# Side-chain substitutions in a nanobody against a DUF1573 protein

The target was a DUF1573 domain-containing protein from Flavobacteriales, and the site was a patch of its strands and adjoining loops.

Target sequence: MKKLMFVGAFALGFSSLFAQTLSLEKEEIQFGNIKLNTDVTSKIKVTNTGDKPLILKSVVGSCGCTAPEYPKTPIAPGASADITIKYSSGAVAGDFNKSVTITSNDPASSRKIFRVKGKAQ

Starting nanobody: DVQLVESGGGLVQPGGSLRLSCVASGFTISRYMMGWVRQAPGKGLEWVSYIDIKGDTFYADSVEGRFAISRDNAKNTLYLQMNRLKPEDTAVYYCAKEYVASSGPSSVNGEIAGQGTQVTVSS

Computed backbone of the complex, before any changes:
């Protein structure tokens, strides 16, 4: 099995001016060790560091094992909101590293990814 | 025992169409983000398309409007309909489990388990 990891930084040559900007407080939610067949829940903060309203269009996990809840109303400039993640471990022990994709109206980064990590045992 | 078997590639003239298939075993495709990536001769892997667990579809700019991703959950099969093919679409195409692409030129994540299928667009 090959893992595809191709990370490129697309740096805009100019500062974003007067645009909504999604900033994540962290790149992952770490659940640590959790039991099999167990639901765990955590939050990750998103902040609008731009000067126009930020809209979260969707938040979707890479599998049904991650169930996100997110605000449907605009996030004002400088304001923050939480994305809530419920992770459901299955019957299979092992490390997990799932992704969650945030789609927003941020013109520089309309899709942003964070990880949901841990070990089920 | 995740397996992904790609098929449907071939030689086609510019402007032609192909439909790629990816038969999955060892997991249920509707429970995961699924996607297509490609590797052109002498180039790295490039994302093409993905479909999320809600059924929403996403495409790279180079293929949007020409390609359509879909799935048949009863057959546990992912499809890529490719229309108006161009020589620059020539590549080996792979399907990937738990595929995501962030905004930006080269962010690809996923599991490839198949050998891929060759698409050649040439006069």
């Amino acid at each position: 099995m090959k893992k595809l990891m191709f990370v490129g930084a697309f740096a805009l040559g100019f500062s974003s001016l007067f645009a909504q900007t999604l900033s994540l407080e962290k790149e992952e939610i770490q659940f640590g060790n959790i039991k099999l067949n167990t639901d765990v829940t955590s939050k990750i903060k998103v902040t609008n560091t731009g000067d126009k309203p930020l809209i979260l269009k969707s938040v979707v996990g890479s599998c049904g094992c991650t169930a996100p809840e997110y605000p449907k109303t605009p996030i004002a400039p400088g304001a923050s909101a939480d994305i809530t993640i419920k992770y459901s471990s299955g019957a299979v022990a092992g490390d997990f590293n799932k992704s969650v994709t945030i789609t927003s109206n941020d013109p520089a980064s309309s899709r942003k990814i964070f990880r949901v990590k841990g070990k089920a045992q | 025992d995740v397996q992904l078997v790609e098929s449907g590639g071939g030689l086609v003239q510019p402007g032609g169409s192909l439909r790629l298939s990816c038969v999955a075993s060892g997991f249920t495709i509707s429970r995961y983000m699924m996607g297509w990536v490609r590797q052109a001769p002498g180039k790295g892997l490039e994302w093409v398309s993905y479909i999320d667990i809600k059924g929403d579809t996403f495409y790279a700019d180079s293929v949007e409007g020409r390609f359509a991703i879909s799935r048949d959950n009863a057959k546990n099969t992912l499809y890529l309909q490719m229309n108006r093919l161009k020589p620059e679409d020539t590549a080996v195409y792979y399907c990937a489990k738990e595929y995501v692409a962030s905004s930006g030129p080269s962010s690809v994540n996923g599991e490839i388990a198949g050998q891929g299928t060759q698409v050649t667009v040439s006069s």

The binder initially lay against target V60 to G64, K98, and the stretch from S109 to I113. Numbering is sequential along each chain and follows no antibody scheme. All structures and changes in binding were predicted, and none was measured.

Each candidate was made from the best binder so far, called the reference, and compared with it. Residues belong to the binder unless marked as the target's.

## 1. A101S

A101 made a backbone hydrogen bond to target R111. With serine there, the candidate was inferior by the score. It could not be placed reliably on the target, so the cause stayed unclear.

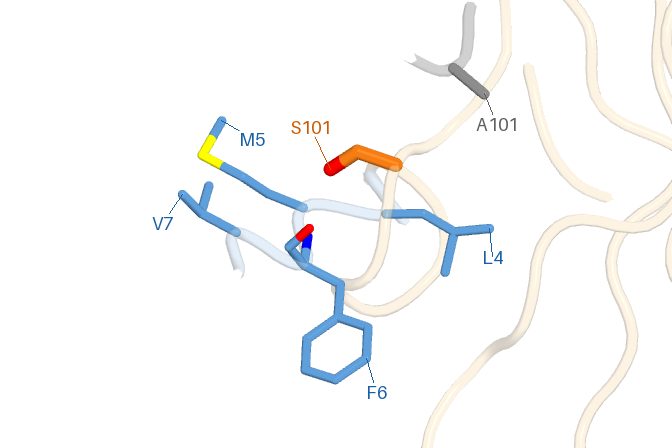
A101S overlaid on the earlier pose, with the old side chain gray, the new one orange and target L4, M5, F6 and V7 blue. Dashes in these pictures mark polar contacts in a single prediction; the text goes by what most predictions agree on, which may be fewer bonds.

## 2. V108S

V108 had no consistent contact with the target. Serine left the score essentially level, and the starting design remained the reference. The candidate's position on the target was uncertain.

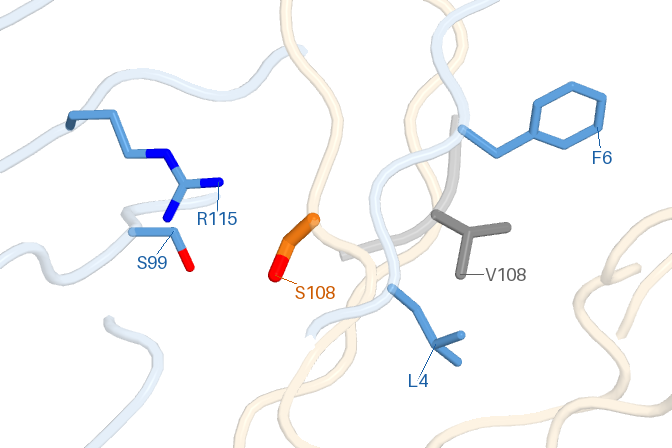
V108S overlaid on the earlier pose, with target L4, F6, S99 and R115.

## 3. M33A

M33 rested against target V60 and S62 and shared a backbone hydrogen bond with the latter. Alanine proved far superior by the score, and M33A was carried forward.

The backbone bond survived, while methionine's packing disappeared, as did a contact between W47 and target R111. The long side chain may have crowded a place where the two backbones needed to meet, so fewer contacts could still mean a better fit.

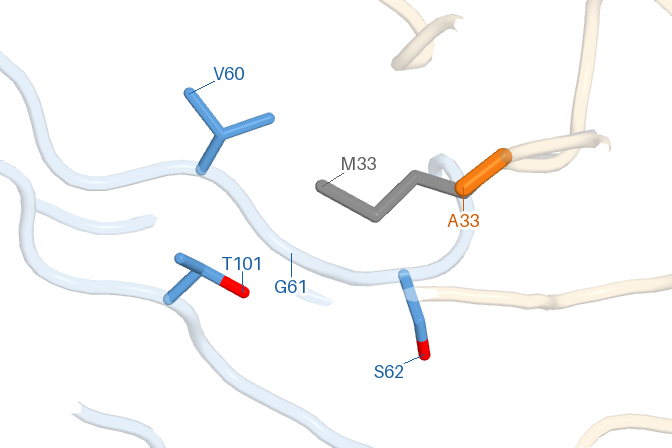
M33A beside target V60, G61, S62 and T101.

## 4. S103G/V108L

S103 hydrogen-bonded to target S110 and R111, whereas V108 had no regular partner. This pair was inferior by the score. Neither new residue held a contact. Glycine lacks a hydroxyl and loosens the backbone, which plausibly undid the bonds, although leucine may have contributed.

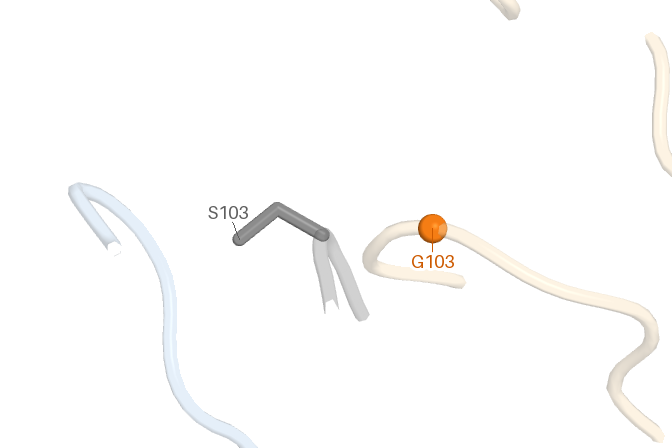
S103G, with the old binder overlaid on the new pose and no target residue near enough to draw.

## 5. V100L/S103D

V100 lay against target I113, and S103 bonded to target S110 and R111. By the score, the candidate was inferior to the reference.

D103 kept those bonds and added a salt bridge to target R111. However, L100 shifted to target S62 and S99, and Y50 lost its hydrogen bond to target R111. These disturbances may have outweighed the new charge pair.

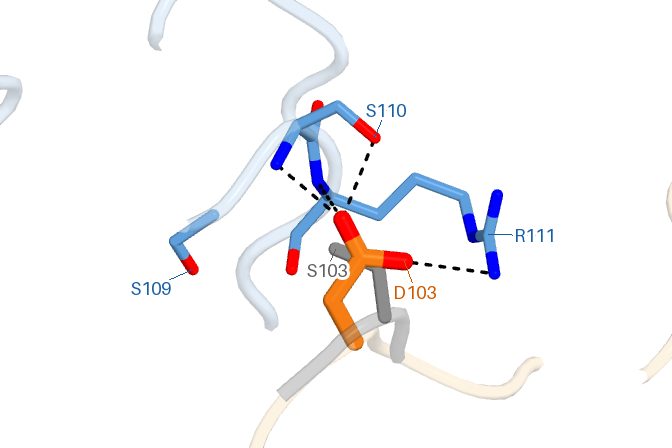
S103D beside target S109, S110 and R111.

## 6. Y32I/E98K

Y32 touched target C63, while E98 hydrogen-bonded to target S62 and formed a salt bridge with target K98. The result was far inferior by the score, with no dependable pose. Facing one lysine with another probably introduced repulsion, though the loss of the aromatic ring was not tested separately.

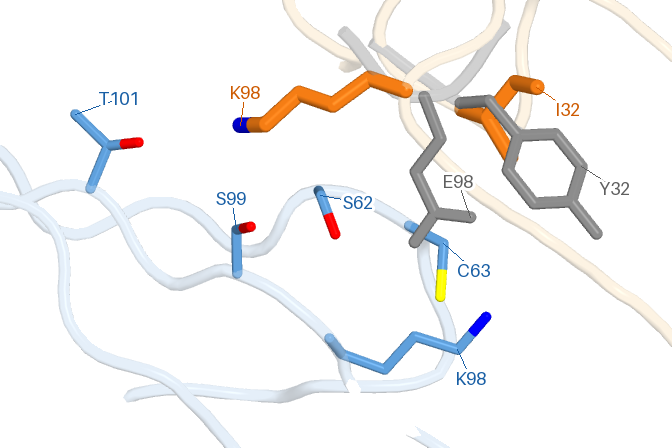
Y32I/E98K overlaid on the earlier pose, near target S62, C63 and K98.

## 7. S107Q/V108S

Neither S107 nor V108 engaged the target consistently. This candidate was superior by the score, and both substitutions joined M33A in the reference.

Q107 now lay against target I113, while S108 still had no partner. Glutamine's longer reach is the likelier explanation, since V108S alone had changed little, but that test preceded M33A and cannot settle the credit.

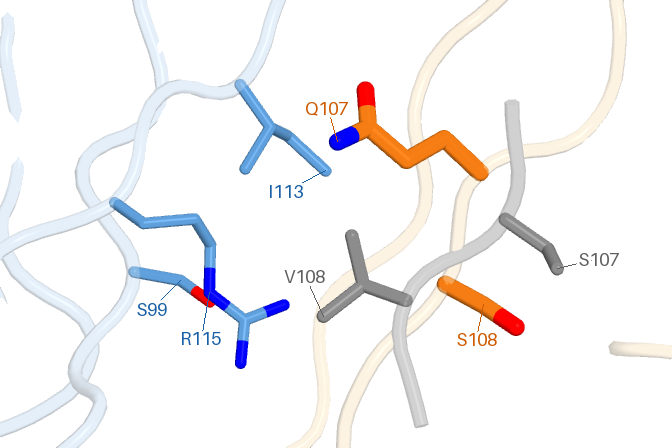
S107Q/V108S near target S99, I113 and R115.

## 8. D52S/S102T

D52 sat against target V60, and S102 against target I113. Changing both gave a design far inferior by the score. No trustworthy pose emerged to show whether the shorter serine or the branched threonine was responsible.

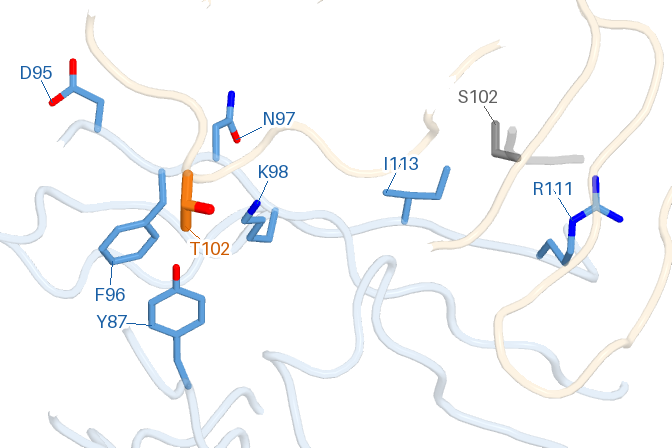
S102T overlaid on the earlier pose, with target residues including F96, K98, R111 and I113.

## 9. S103Y

S103 held target S110 and R111 through hydrogen bonds. Tyrosine was inferior by the score. It touched target R111 but made none of those bonds, and S102 lost contact with target I113. The ring was probably too bulky to let the loops approach closely.

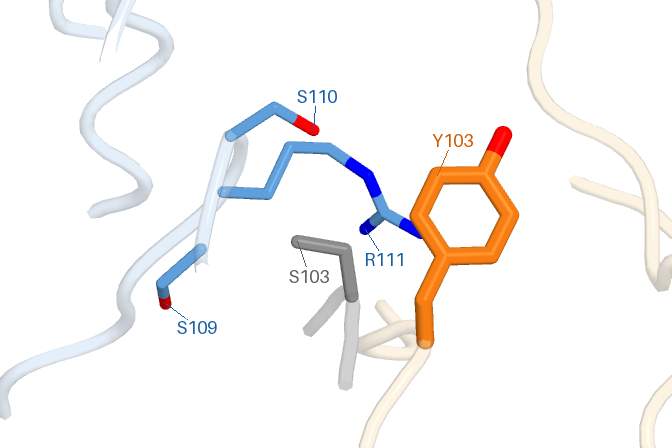
S103Y beside target S109, S110 and R111.

## 10. Y32W/F58Q

Y32 leaned on target C63, and F58 on target R111. The score marked this candidate as far inferior. Both new residues kept those partners, and Q58 even added a hydrogen bond to the arginine, so the contacts did not explain the drop.

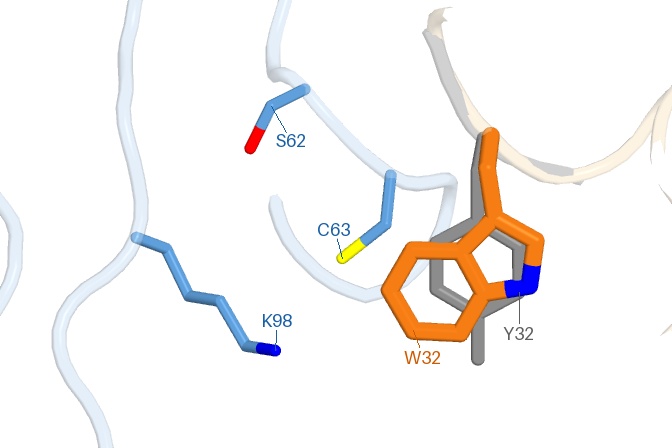
Y32W near target S62, C63 and K98.

## 11. Y50S

Y50 hydrogen-bonded to target R111. This single substitution was far inferior by the score, and S50 made no lasting contact. Both side chains carry a hydroxyl, but serine was presumably too short to deliver it to the arginine.

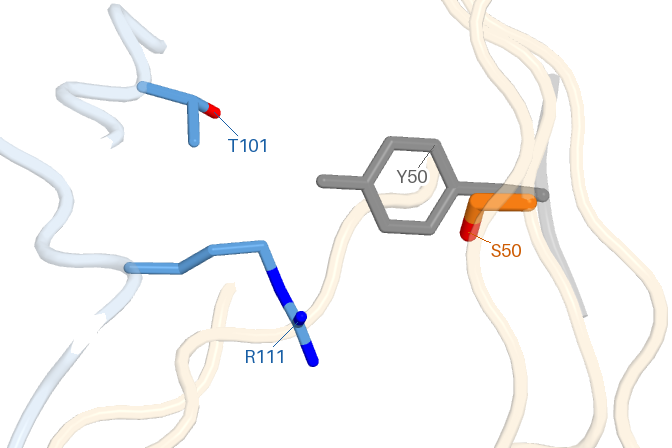
Y50S near target T101 and R111.

## 12. F58R/S102T

F58 contacted target R111, and S102 contacted target I113. The pair came out far inferior by the score and could not be positioned with confidence. Repulsion between arginines was one possible cause; S102T, shared with candidate 8, was another.

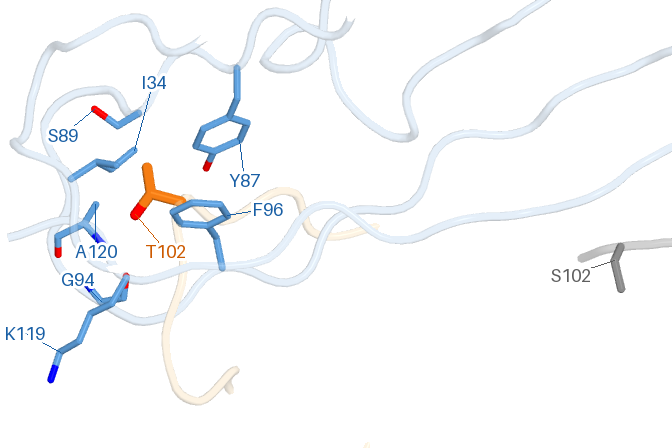
S102T overlaid on the earlier pose, with target residues including Y87, S89 and F96.

## 13. A101P/Q107S

A101 made its backbone bond to target R111, and Q107 rested on target I113. Together the substitutions were far inferior by the score.

P101 kept the bond, but S107 only grazed target R115. V100 left target I113, and S103 lost backbone bonds to target S110 and R111, despite new contacts by Y50 and S106. Proline may have reshaped the loop, compounding the loss of glutamine.

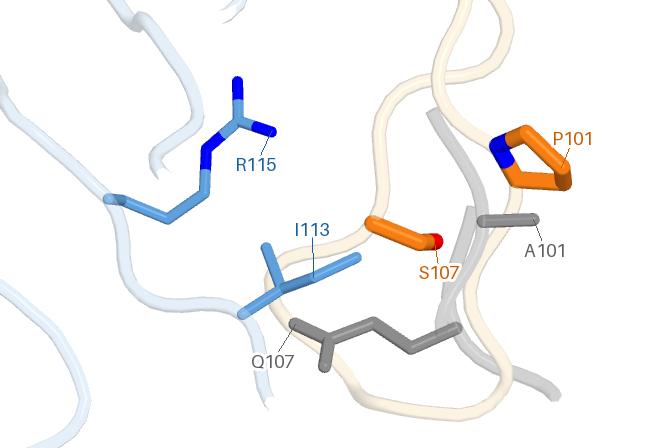
A101P/Q107S near target I113 and R115.

## 14. K54R/Q107M

K54 touched target V60, and Q107 touched target I113. The candidate was far inferior by the score, although it preserved the charge at 54 and a long side chain at 107. Without a reliable pose, the reason remained open.

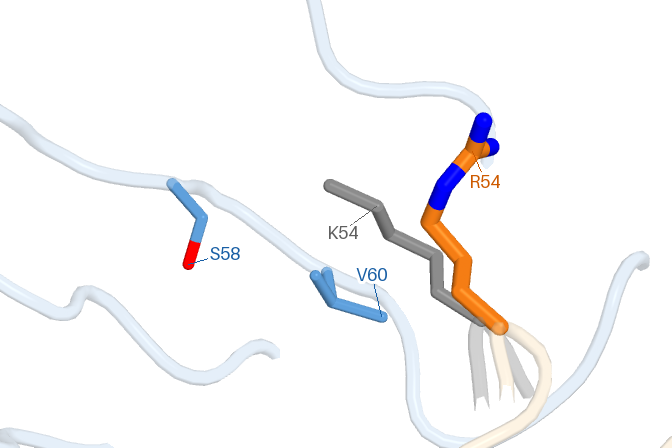
K54R overlaid on the earlier pose, near target S58 and V60.

## 15. D52I/E98H

D52 lay against target V60, while E98 engaged target S62 and K98. Replacing both acids was far inferior by the score and left the placement uncertain. Histidine would not be expected to preserve the salt bridge, which fits candidate 6, but D52I could also have mattered.

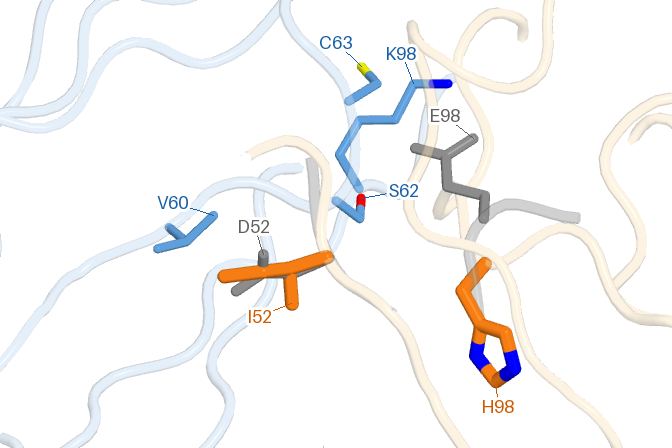
D52I/E98H overlaid on the earlier pose, near target V60, S62, C63 and K98.

## 16. V100L/N109E

V100 met target I113, and N109 met target R115. By the score, this combination was far inferior. Leucine again moved to target S62 and S99, suggesting a poor fit in valine's place. E109 merely brushed target R115, so the opposite charges yielded no salt bridge.

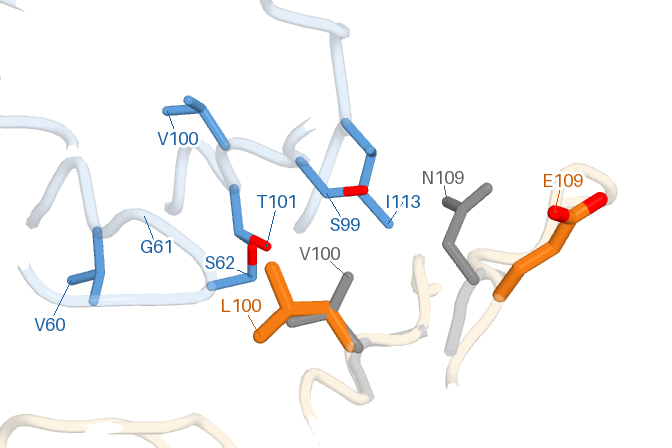
V100L/N109E with target residues including S62, S99 and I113.

## 17. V100G/S102D

V100 and S102 both pressed on target I113. Their replacement produced a design far inferior by the score, with no convincing pose. Removing a nonpolar side chain and adding a charge probably suited this hydrophobic spot poorly.

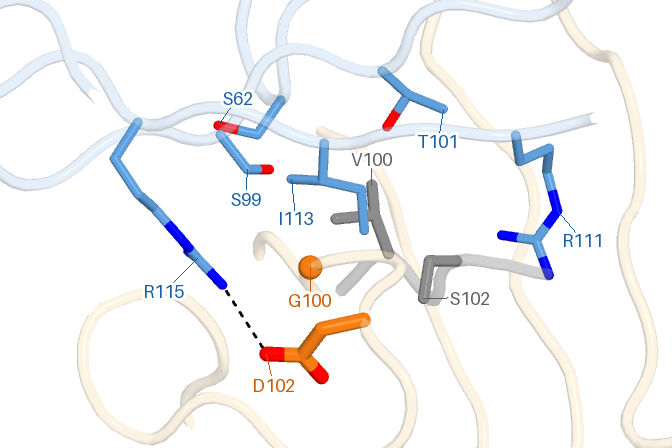
V100G/S102D overlaid on the earlier pose, near target S99, R111, I113 and R115.

## The resulting design

The best design was candidate 7, carrying M33A/S107Q/V108S. It was far superior to the start by the score, and its interface was predicted with moderate confidence.

Final sequence: DVQLVESGGGLVQPGGSLRLSCVASGFTISRYAMGWVRQAPGKGLEWVSYIDIKGDTFYADSVEGRFAISRDNAKNTLYLQMNRLKPEDTAVYYCAKEYVASSGPSQSNGEIAGQGTQVTVSS

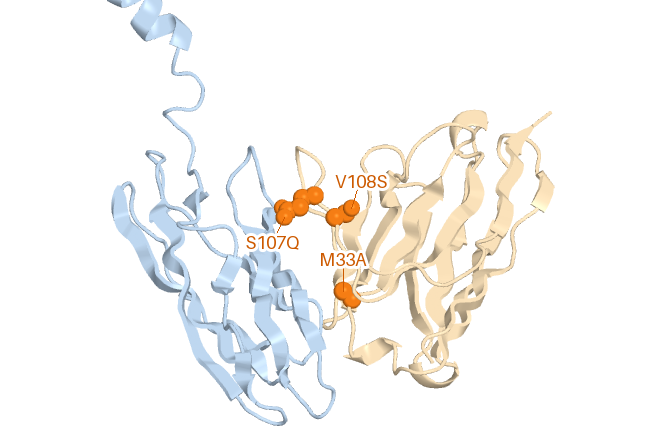
The final complex, with the target pale blue, the binder pale orange and the side chains changed by M33A/S107Q/V108S as orange spheres.

## What the predictions favored

Along target V60 to G64, the predictions favored backbone pairing through R31 and a small residue at 33, flanked by packing from Y32, D52, I53 and K54. An acid at 98 complemented target K98. Around target R111, they favored tyrosine's reach at 50 and a compact, hydrogen-bonding serine at 103, with F58 and the A101 backbone alongside. V100, S102 and the long Q107 covered target I113, and N109 met target R115.

The clearest things to avoid, from single substitutions, were bulk at 33 or 103 and serine at 50 or 101. Paired substitutions argued less directly against removing the acids at 52 and 98, replacing the rings at 32 and 58, resizing V100 or enlarging S102. An added hydrogen bond or salt bridge did not by itself ensure better predicted binding.